# Nanobody mutations against a bacterial DUF4391 protein

Target, a bacterial DUF4391 domain-containing protein (possibly a single domain of it): MYGLPISTERKRQLPKKAIYAKFDLTTAQREGFDADVARIDIVAVVSSATIPALSEGVEVKEFYVLDVHMKRRKYDAKNILLLTRLIAQNMVFALRYEDQVQFAIFHTRLFTTAWQTAEQATLPLSGLNLDAVWENIVKAIGHIEVTDGQTLTEQIADNDQRAKLLAQIATLERKMANEKQPRRKREYFEQIKKLKEQI

Starting nanobody (VHH): EVQLVESGGGVVQPGRSLRLSCAASGFALMFYVMHWVRQAPGKGLEWIGWISLMGTTSYNPSLKSLVTISRDDSTNTLYLQMNSLRAEDTAIYYCARLAGASYHGKLDYWGKGTLVTVSS

Here is the predicted structure of the unmutated complex.
Amino acid sequence: MYGLPISTERKRQLPKKAIYAKFDLTTAQREGFDADVARIDIVAVVSSATIPALSEGVEVKEFYVLDVHMKRRKYDAKNILLLTRLIAQNMVFALRYEDQVQFAIFHTRLFTTAWQTAEQATLPLSGLNLDAVWENIVKAIGHIEVTDGQTLTEQIADNDQRAKLLAQIATLERKMANEKQPRRKREYFEQIKKLKEQI
Amino acid sequence: EVQLVESGGGVVQPGRSLRLSCAASGFALMFYVMHWVRQAPGKGLEWIGWISLMGTTSYNPSLKSLVTISRDDSTNTLYLQMNSLRAEDTAIYYCARLAGASYHGKLDYWGKGTLVTVSS
């Protein structure tokens, strides 16, 4: 399953009613979650006990792969983020809709893959210890390249700052394209130019 | 609104067994690594063991043959079974929740503890 060794395979449902009964959720949170999520199963546990060749990490001693059976393909990411808040474990989510799988993982924010066939969906288990394996999975799901001696967290922060600046530029470019007054159009141009210097 | 309430302590004769309970509210017990910790009079905290989401346990090697941690997910209750009790097992027993997935993380919520006295 997902290219993982059979020794890691598990079958345990996480009941949605445990979430509704034991956590203090608003009606909106409960209804939104129920609209997107049909069922949650633990399908794998990756640890030094399930893969003896992998040593424990300093931070990561085990992680879980969860099948999240979705009621619809276009879901609200808040509902997956809710799981990351409520379950205090290192988790890789396999979001399932029909025969399609999207991997999701939280590391400072939620990262996702494109939807792919379940037959093609695989998780890399590269690294000598669980810290390395976990980091490599985050990099793979998030399509992250770590450069210049940076940590994964530092690279994500830099990428996020760049994305924020690009989004600001895109917003201003749309405003400038729709602006009819020459003076105001020039003001947008100068703002865009200044933001581009910060990239 | 997160609460942990230990119970089942009291006075017990040496050589007997005792089961402590920890009732959890405000969260699902099975979603967290849960610990048992004890403190004997005049001593520091002594870690007893933990139980993971899948029910895997780990124990302090010095106590491993004497204790068992278990969990009932339907009642949201954590248990500590102690066997062959001795005078040195006299302590306040606490259940505690690990804040996150990192085992270097803090135990963020503790119960008030339950006193076990092993009297000769």
């Amino acid at each position: 399953m997902y290219g993982l060794p059979i020794s890691t395979e598990r079958k345990r449902q996480l009941p949605k009613k445990a979430i509704y009964a034991k956590f203090d959720l608003t009606t909106a949170q409960r209804e939104g979650f129920d609209a997107d999520v049909a069922r949650i199963d633990i399908v794998a546990v990756v640890s030094s006990a399930t893969i003896p060749a992998l040593s424990e990490g300093v931070e990561v001693k085990e992680f879980y792969v969860l099948d999240v059976h979705m009621k619809r393909r276009k879901y609200d990411a808040k509902n997956i983020l809710l799981l990351t808040r409520l379950i205090a474990q290192n988790m890789v989510f396999a979001l399932r809709y029909e025969d399609q799988v999207q991997f999701a993982i939280f590391h400072t924010r939620l990262f996702t893959t494109a939807w792919q066939t379940a037959e093609q969906a695989t998780l890399p288990l590269s690294g000598l210890n669980l810290d390395a394996v976990w980091e490599n999975i985050v990099k793979a799901i998030g399509h992250i390249e770590v450069t210049d001696g940076q940590t994964l967290t530092e690279q994500i922060a830099d990428n996020d700052q760049r994305a924020k600046l690009l989004a600001q530029i895109a917003t201003l470019e749309r405003k400038m394209a729709n602006e009819k007054q020459p003076r105001r159009k020039r003001e947008y141009f100068e703002q865009i130019k200044k933001l581009k210097e910060q990239i | 609104e997160v609460q942990l309430v230990e119970s089942g302590g009291g006075v017990v004769q040496p050589g007997r067994s005792l089961r402590l309970s920890c009732a959890a509210s405000g969260f699902a017990l099975m979603f967290y690594v849960m610990h048992w910790v004890r403190q004997a009079p005049g001593k520091g905290l002594e870690w007893i063991g933990w139980i993971s989401l899948m029910g895997t346990t780990s124990y302090n090697p010095s106590l491993k043959s004497l204790v068992t941690i278990s969990r009932d997910d339907s009642t949201n209750t954590l248990y500590l079974q102690m066997n062959s009790l001795r005078a040195e097992d006299t302590a306040i027993y606490y259940c505690a929740r690990l804040a996150g997935a990192s085992y270097h993380g803090k135990l963020d919520y503790w119960g008030k503890g339950t006193l076990v006295t092993v009297s000769s």

The target site combines a hydrophobic patch (Leu14, Ile19, Phe23, Leu86, Ile87), a strand surface (Ile42, Val45, Tyr64), the Ala88–Asn90 loop and a charged loop carrying Glu59, Lys61 and Glu62. Of the nanobody's binding loops, CDR1 meets the patch, CDR2 covers the strands and CDR3 reaches both target loops.

All structures and binding effects here are computed estimates that only experiments could confirm. Residues are numbered sequentially along each chain, without an antibody numbering scheme.

## Trial 1

What does A101P in CDR3 do to the starting design?

Prediction: Predicted binding is essentially unchanged. Proline keeps alanine's contacts with target Gln89 and Asn90 and also reaches Ala88, to no evident benefit. The starting design remains the running best.

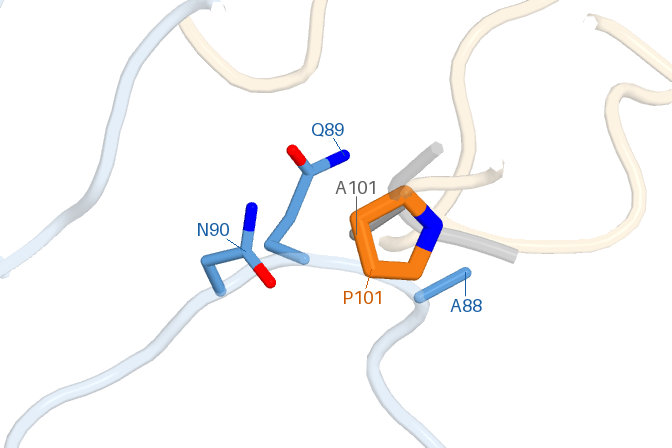
A101P beside target Ala88, Gln89 and Asn90, with the old side chain gray, the new one orange and target residues blue. Dashes in these pictures mark polar contacts in a single prediction; a bond that most other predictions lack is treated as absent in the text.

## Trial 2

How does M30L + F31V + L53Y fare?

Prediction: The predicted loss is large, and the variant cannot be placed reliably on the target. Binder Met30 only grazes target Arg12 and Leu14, whereas Phe31 covers the hydrophobic patch and Leu53 meets target Ile42, Tyr64 and Gln89. Valine may be too small for the patch, but no mutation is isolated.

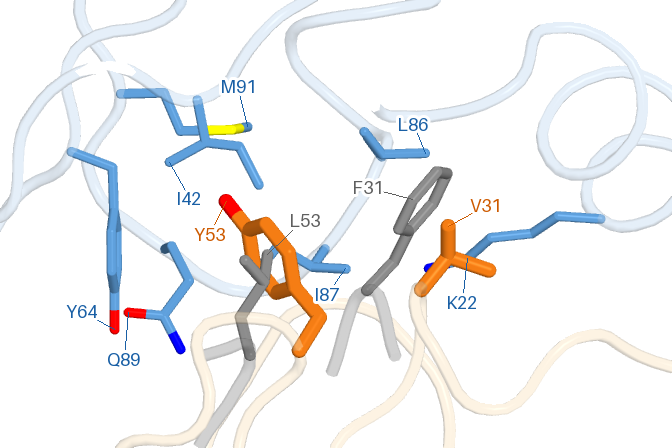
F31V and L53Y with target Ile42, Tyr64, Leu86, Ile87 and Gln89.

## Trial 3

What follows from M30D + H104Q?

Prediction: Predicted binding is sharply reduced, with no dependable arrangement of the complex. Aspartate puts a charge where methionine brushes target Arg12 and Leu14, and glutamine replaces a histidine resting on target Val58. Either could be responsible.

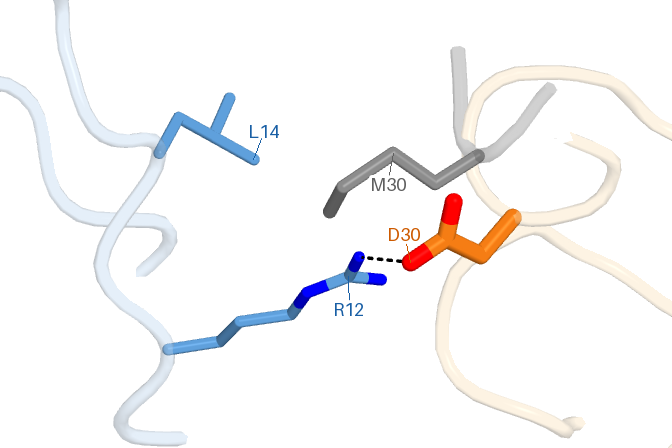
M30D near target Arg12 and Leu14.

## Trial 4

What is the effect of Y32I + L53M + A101Y?

Prediction: This is a far poorer predicted binder, and its position on the target is uncertain. The original residues all touch the target's Ala88–Asn90 loop, so reshaping them together may spoil the fit there.

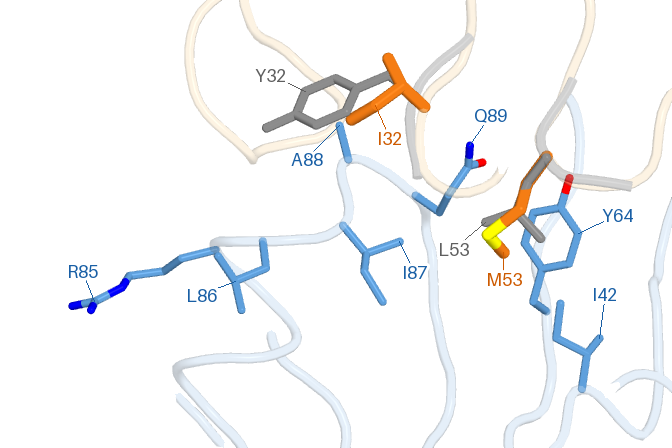
Y32I and L53M with target Ile42, Tyr64, Ala88 and Gln89.

## Trial 5

What does Y32R do on its own?

Prediction: Predicted binding is improved, and this becomes the running best. Arginine lies against target Ala88, as tyrosine does. Binder Leu53 gains a backbone hydrogen bond to target Arg12 but leaves Tyr64, while binder Phe31 loses its backbone bond to Ala88. These exchanges do not clearly explain the gain.

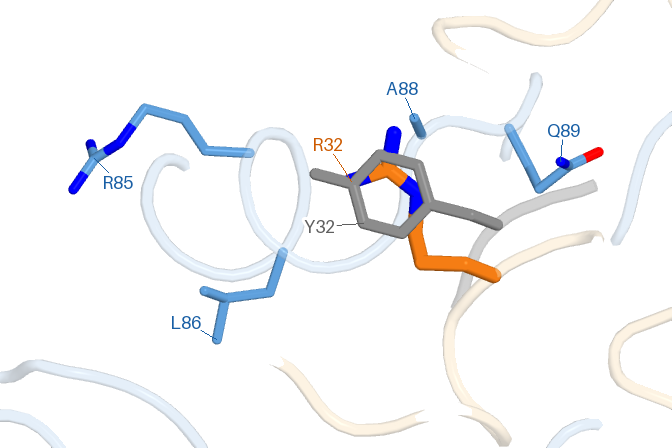
Y32R beside target Arg85, Leu86, Ala88 and Gln89.

## Trial 6

How does F31L + M54L + Y103F compare with the running best?

Prediction: It is computed to be strongly unfavorable. Binder Leu31 loses phenylalanine's contacts with target Ile19 and Leu86. Binder Leu54 keeps methionine's partners and adds target Val45, while Phe103 trades a hydrogen bond to target Glu62 for contact with Lys61. Thinner coverage of the hydrophobic patch is a plausible cause, though not an isolated one.

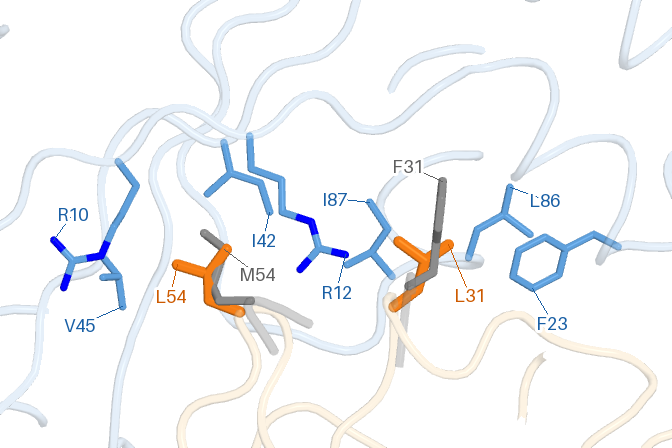
F31L and M54L with target Arg10, Arg12, Phe23, Ile42, Val45 and Leu86.

## Trial 7

What happens with S52M + A101P?

Prediction: Predicted binding is reduced. Methionine reaches target Glu62, where serine has no steady contact, and proline keeps target Gln89 but loses Asn90. Binder Phe31 and Arg32 gain hydrogen bonds to the target backbone, while Leu53 loses its bond to target Arg12 and Met30 leaves target Pro15. This mixed picture offers no clear cause.

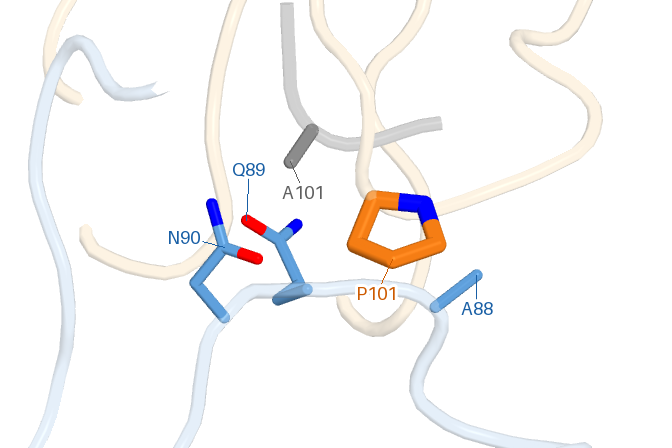
A101P with target Ala88, Gln89 and Asn90.

## Trial 8

What happens with S52M + A101P + Y103F?

Prediction: There is a predicted gain, and all three mutations enter the running best. Binder Met52 touches target Glu62 and Tyr64, Pro101 meets target Ala88 and Gln89, and Phe103 shifts from target Glu62 to Lys61. Binder Met30, Phe31 and Arg32 gain hydrogen bonds to target Gln89, Ala88 and Arg85, respectively.

Only Y103F separates this variant from trial 7, so it makes the difference in this background. Without its hydroxyl, the ring may settle more easily along the lysine's hydrocarbon chain.

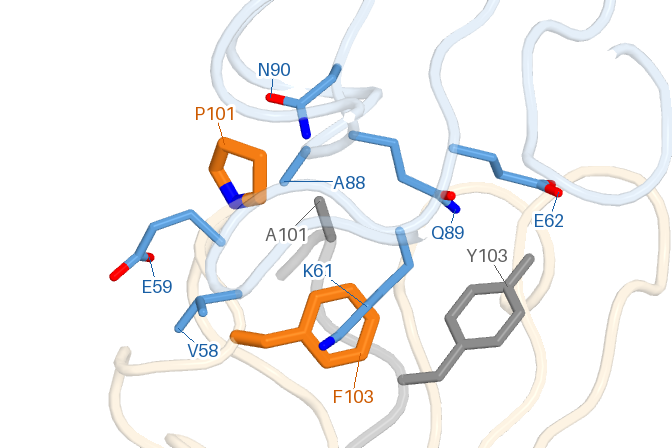
A101P and Y103F with target Glu59, Lys61, Glu62, Ala88 and Gln89.

## Trial 9

What does F31L + T56S change?

Prediction: Predicted binding is greatly reduced. Leucine again misses target Ile19 and Leu86, and serine loses threonine's hydrogen bond to target Glu62, hardly reaching it. Both trials containing F31L fare badly, which suggests the patch needs a larger side chain, although neither tests it alone.

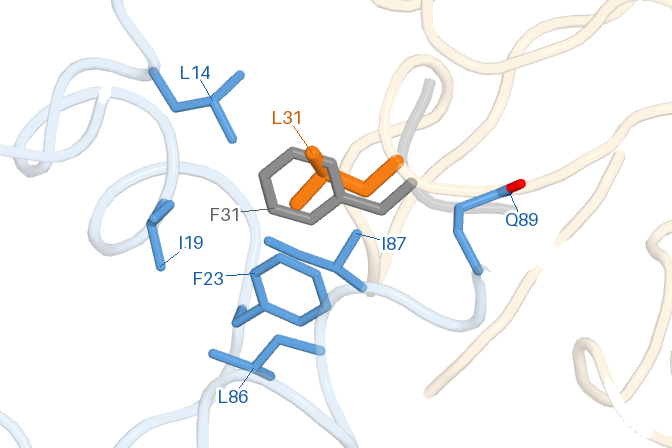
F31L among target Leu14, Ile19, Phe23, Leu86 and Ile87.

## Trial 10

How does the design respond to F31N + V33S?

Prediction: It becomes a much poorer predicted binder, with no trustworthy bound position. Small polar residues replace the ring on the hydrophobic patch and the valine against target Gln89, probably removing nonpolar surface that holds CDR1 in place.

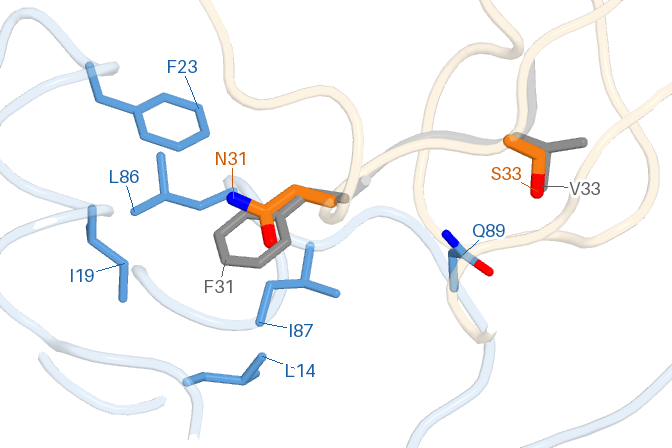
F31N + V33S laid onto the earlier design's pose, with target Leu14, Ile19, Phe23, Leu86, Ile87 and Gln89.

## Trial 11

What comes of R32K + T56P + H104S?

Prediction: A large predicted loss results, and the binding geometry is unresolved. In the running best, binder Arg32, Thr56 and His104 hydrogen-bond to the target's Arg85 backbone, Glu62 and Glu59, respectively. Lysine has less reach than arginine, and proline lacks a hydroxyl and constrains the backbone, but the effects cannot be separated.

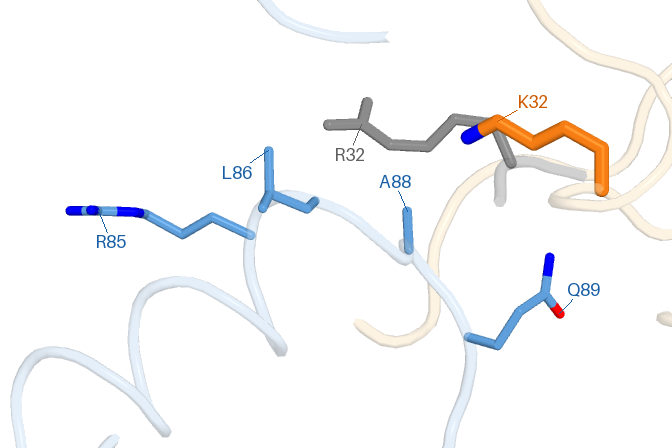
R32K near target Arg85, Leu86, Ala88 and Gln89.

## Trial 12

How does A99G + H104S fare in CDR3?

Prediction: The pair is computed to be favorable and joins the running best. Binder position 99 only skims target Ala88, before and after. Serine gives up histidine's packing against target Val58 and Glu59 but retains a hydrogen bond to Glu59, and binder Phe103 gains packing and a backbone hydrogen bond there. The smaller residues may together let CDR3 sit closer.

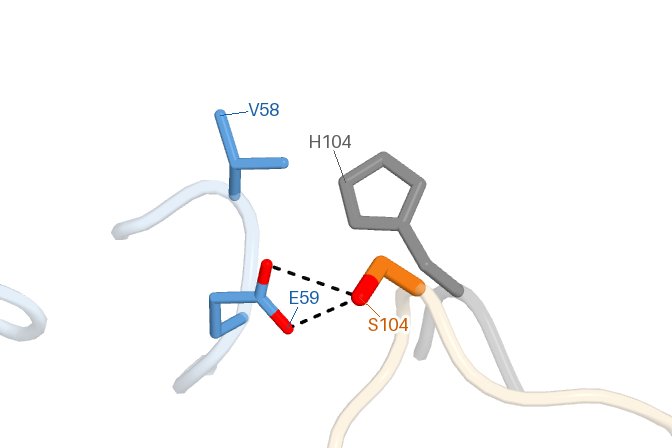
H104S beside target Val58 and Glu59.

## Trial 13

What is the result of F31G + F103S?

Prediction: Predicted binding is severely reduced, and no convincing complex emerges. Glycine removes the side chain covering the hydrophobic patch, while serine replaces the ring against target Glu59 and Lys61. Lost packing at either place could account for this.

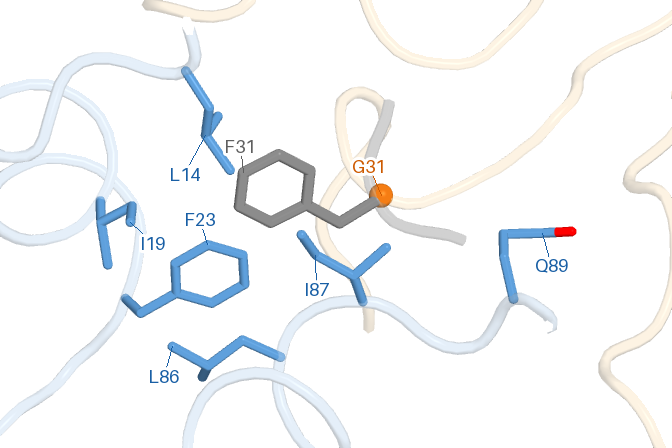
F31G with target Leu14, Ile19, Phe23, Leu86 and Ile87.

## Trial 14

What does the reversion P101A do?

Prediction: It leaves predicted binding about the same. Alanine keeps target Gln89 but loses Ala88 and Asn90. As in trial 1, proline's extra contacts seem to matter little. The running best retains Pro101.

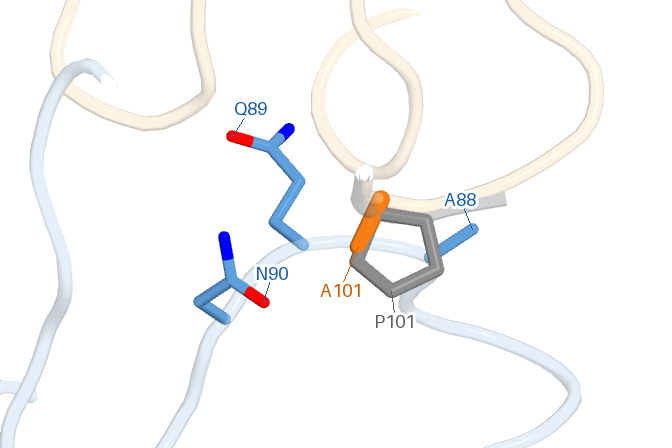
P101A beside target Ala88, Gln89 and Asn90.

## Trial 15

How does F31W affect the interface?

Prediction: It brings a predicted loss. Tryptophan keeps most of the patch and the backbone bond to target Ala88, adding one to Gln89, but misses Leu86. Hydrogen bonds also disappear from binder Asp73 to target Lys22, and from binder Ser102 and Ser104 to target Glu59. The bulkier ring may shift the whole nanobody.

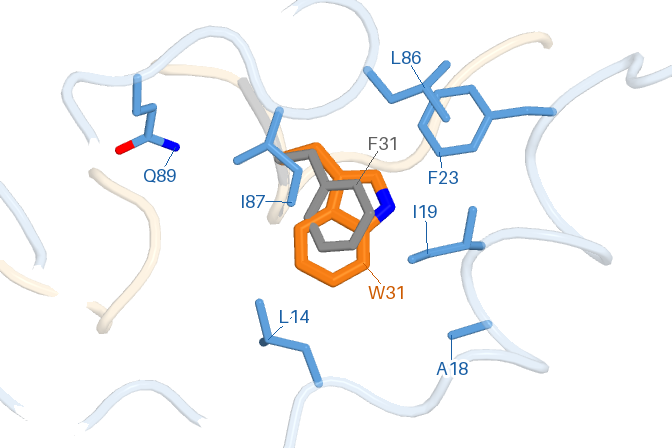
F31W among target Leu14, Ala18, Ile19, Phe23, Leu86 and Ile87.

## Trial 16

What is the effect of S104A?

Prediction: The mutation is computed to be highly unfavorable, leaving no reliable placement. It removes only the hydroxyl of a serine that hydrogen-bonds to target Glu59, suggesting that this version of CDR3 depends on that bond.

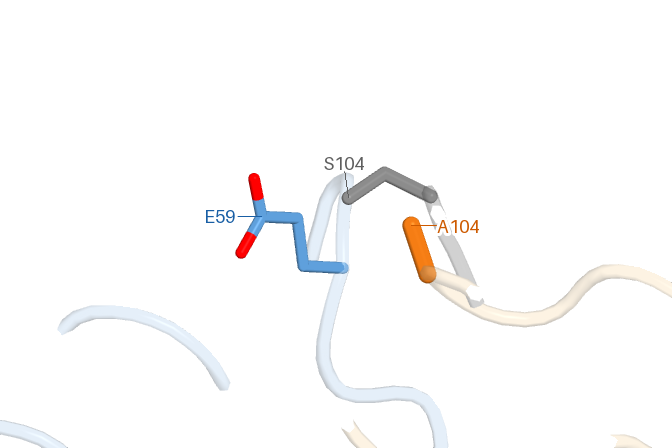
S104A beside target Glu59.

## The resulting design

The overall best comes from trial 12. It carries Y32R + S52M + A99G + A101P + Y103F + H104S and is a far better predicted binder than the start, with a confidently modelled interface.

Its sequence: EVQLVESGGGVVQPGRSLRLSCAASGFALMFRVMHWVRQAPGKGLEWIGWIMLMGTTSYNPSLKSLVTISRDDSTNTLYLQMNSLRAEDTAIYYCARLGGPSFSGKLDYWGKGTLVTVSS

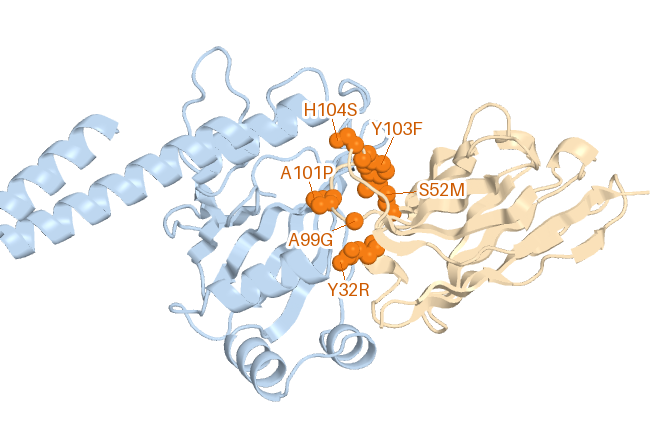
The whole final complex, with the target pale blue, the binder pale orange and side chains that differ from the start as orange spheres.

## What does this target want from a binder?

In CDR1, the predictions favor phenylalanine at binder position 31, spanning the hydrophobic patch. Tryptophan is poorer, and every smaller replacement accompanies a large predicted loss, though always alongside other mutations. Arginine is preferred to tyrosine at 32, where it ends up bonded to the target's Arg85 backbone.

In CDR2, the favored design lays nonpolar Met52, Leu53 and Met54 over the strand surface and bonds Thr56 to target Glu62. Its framework Asp73 forms a salt bridge with target Arg12. None of these is tested alone.

In CDR3, the predictions favor Phe103 against target Lys61, given Met52 and Pro101, and a small hydrogen-bonding serine at 104 facing target Glu59, together with Gly99. Position 101 accepts alanine or proline. The main things to avoid are resizing Phe31, making that position polar and removing the Ser104 hydroxyl.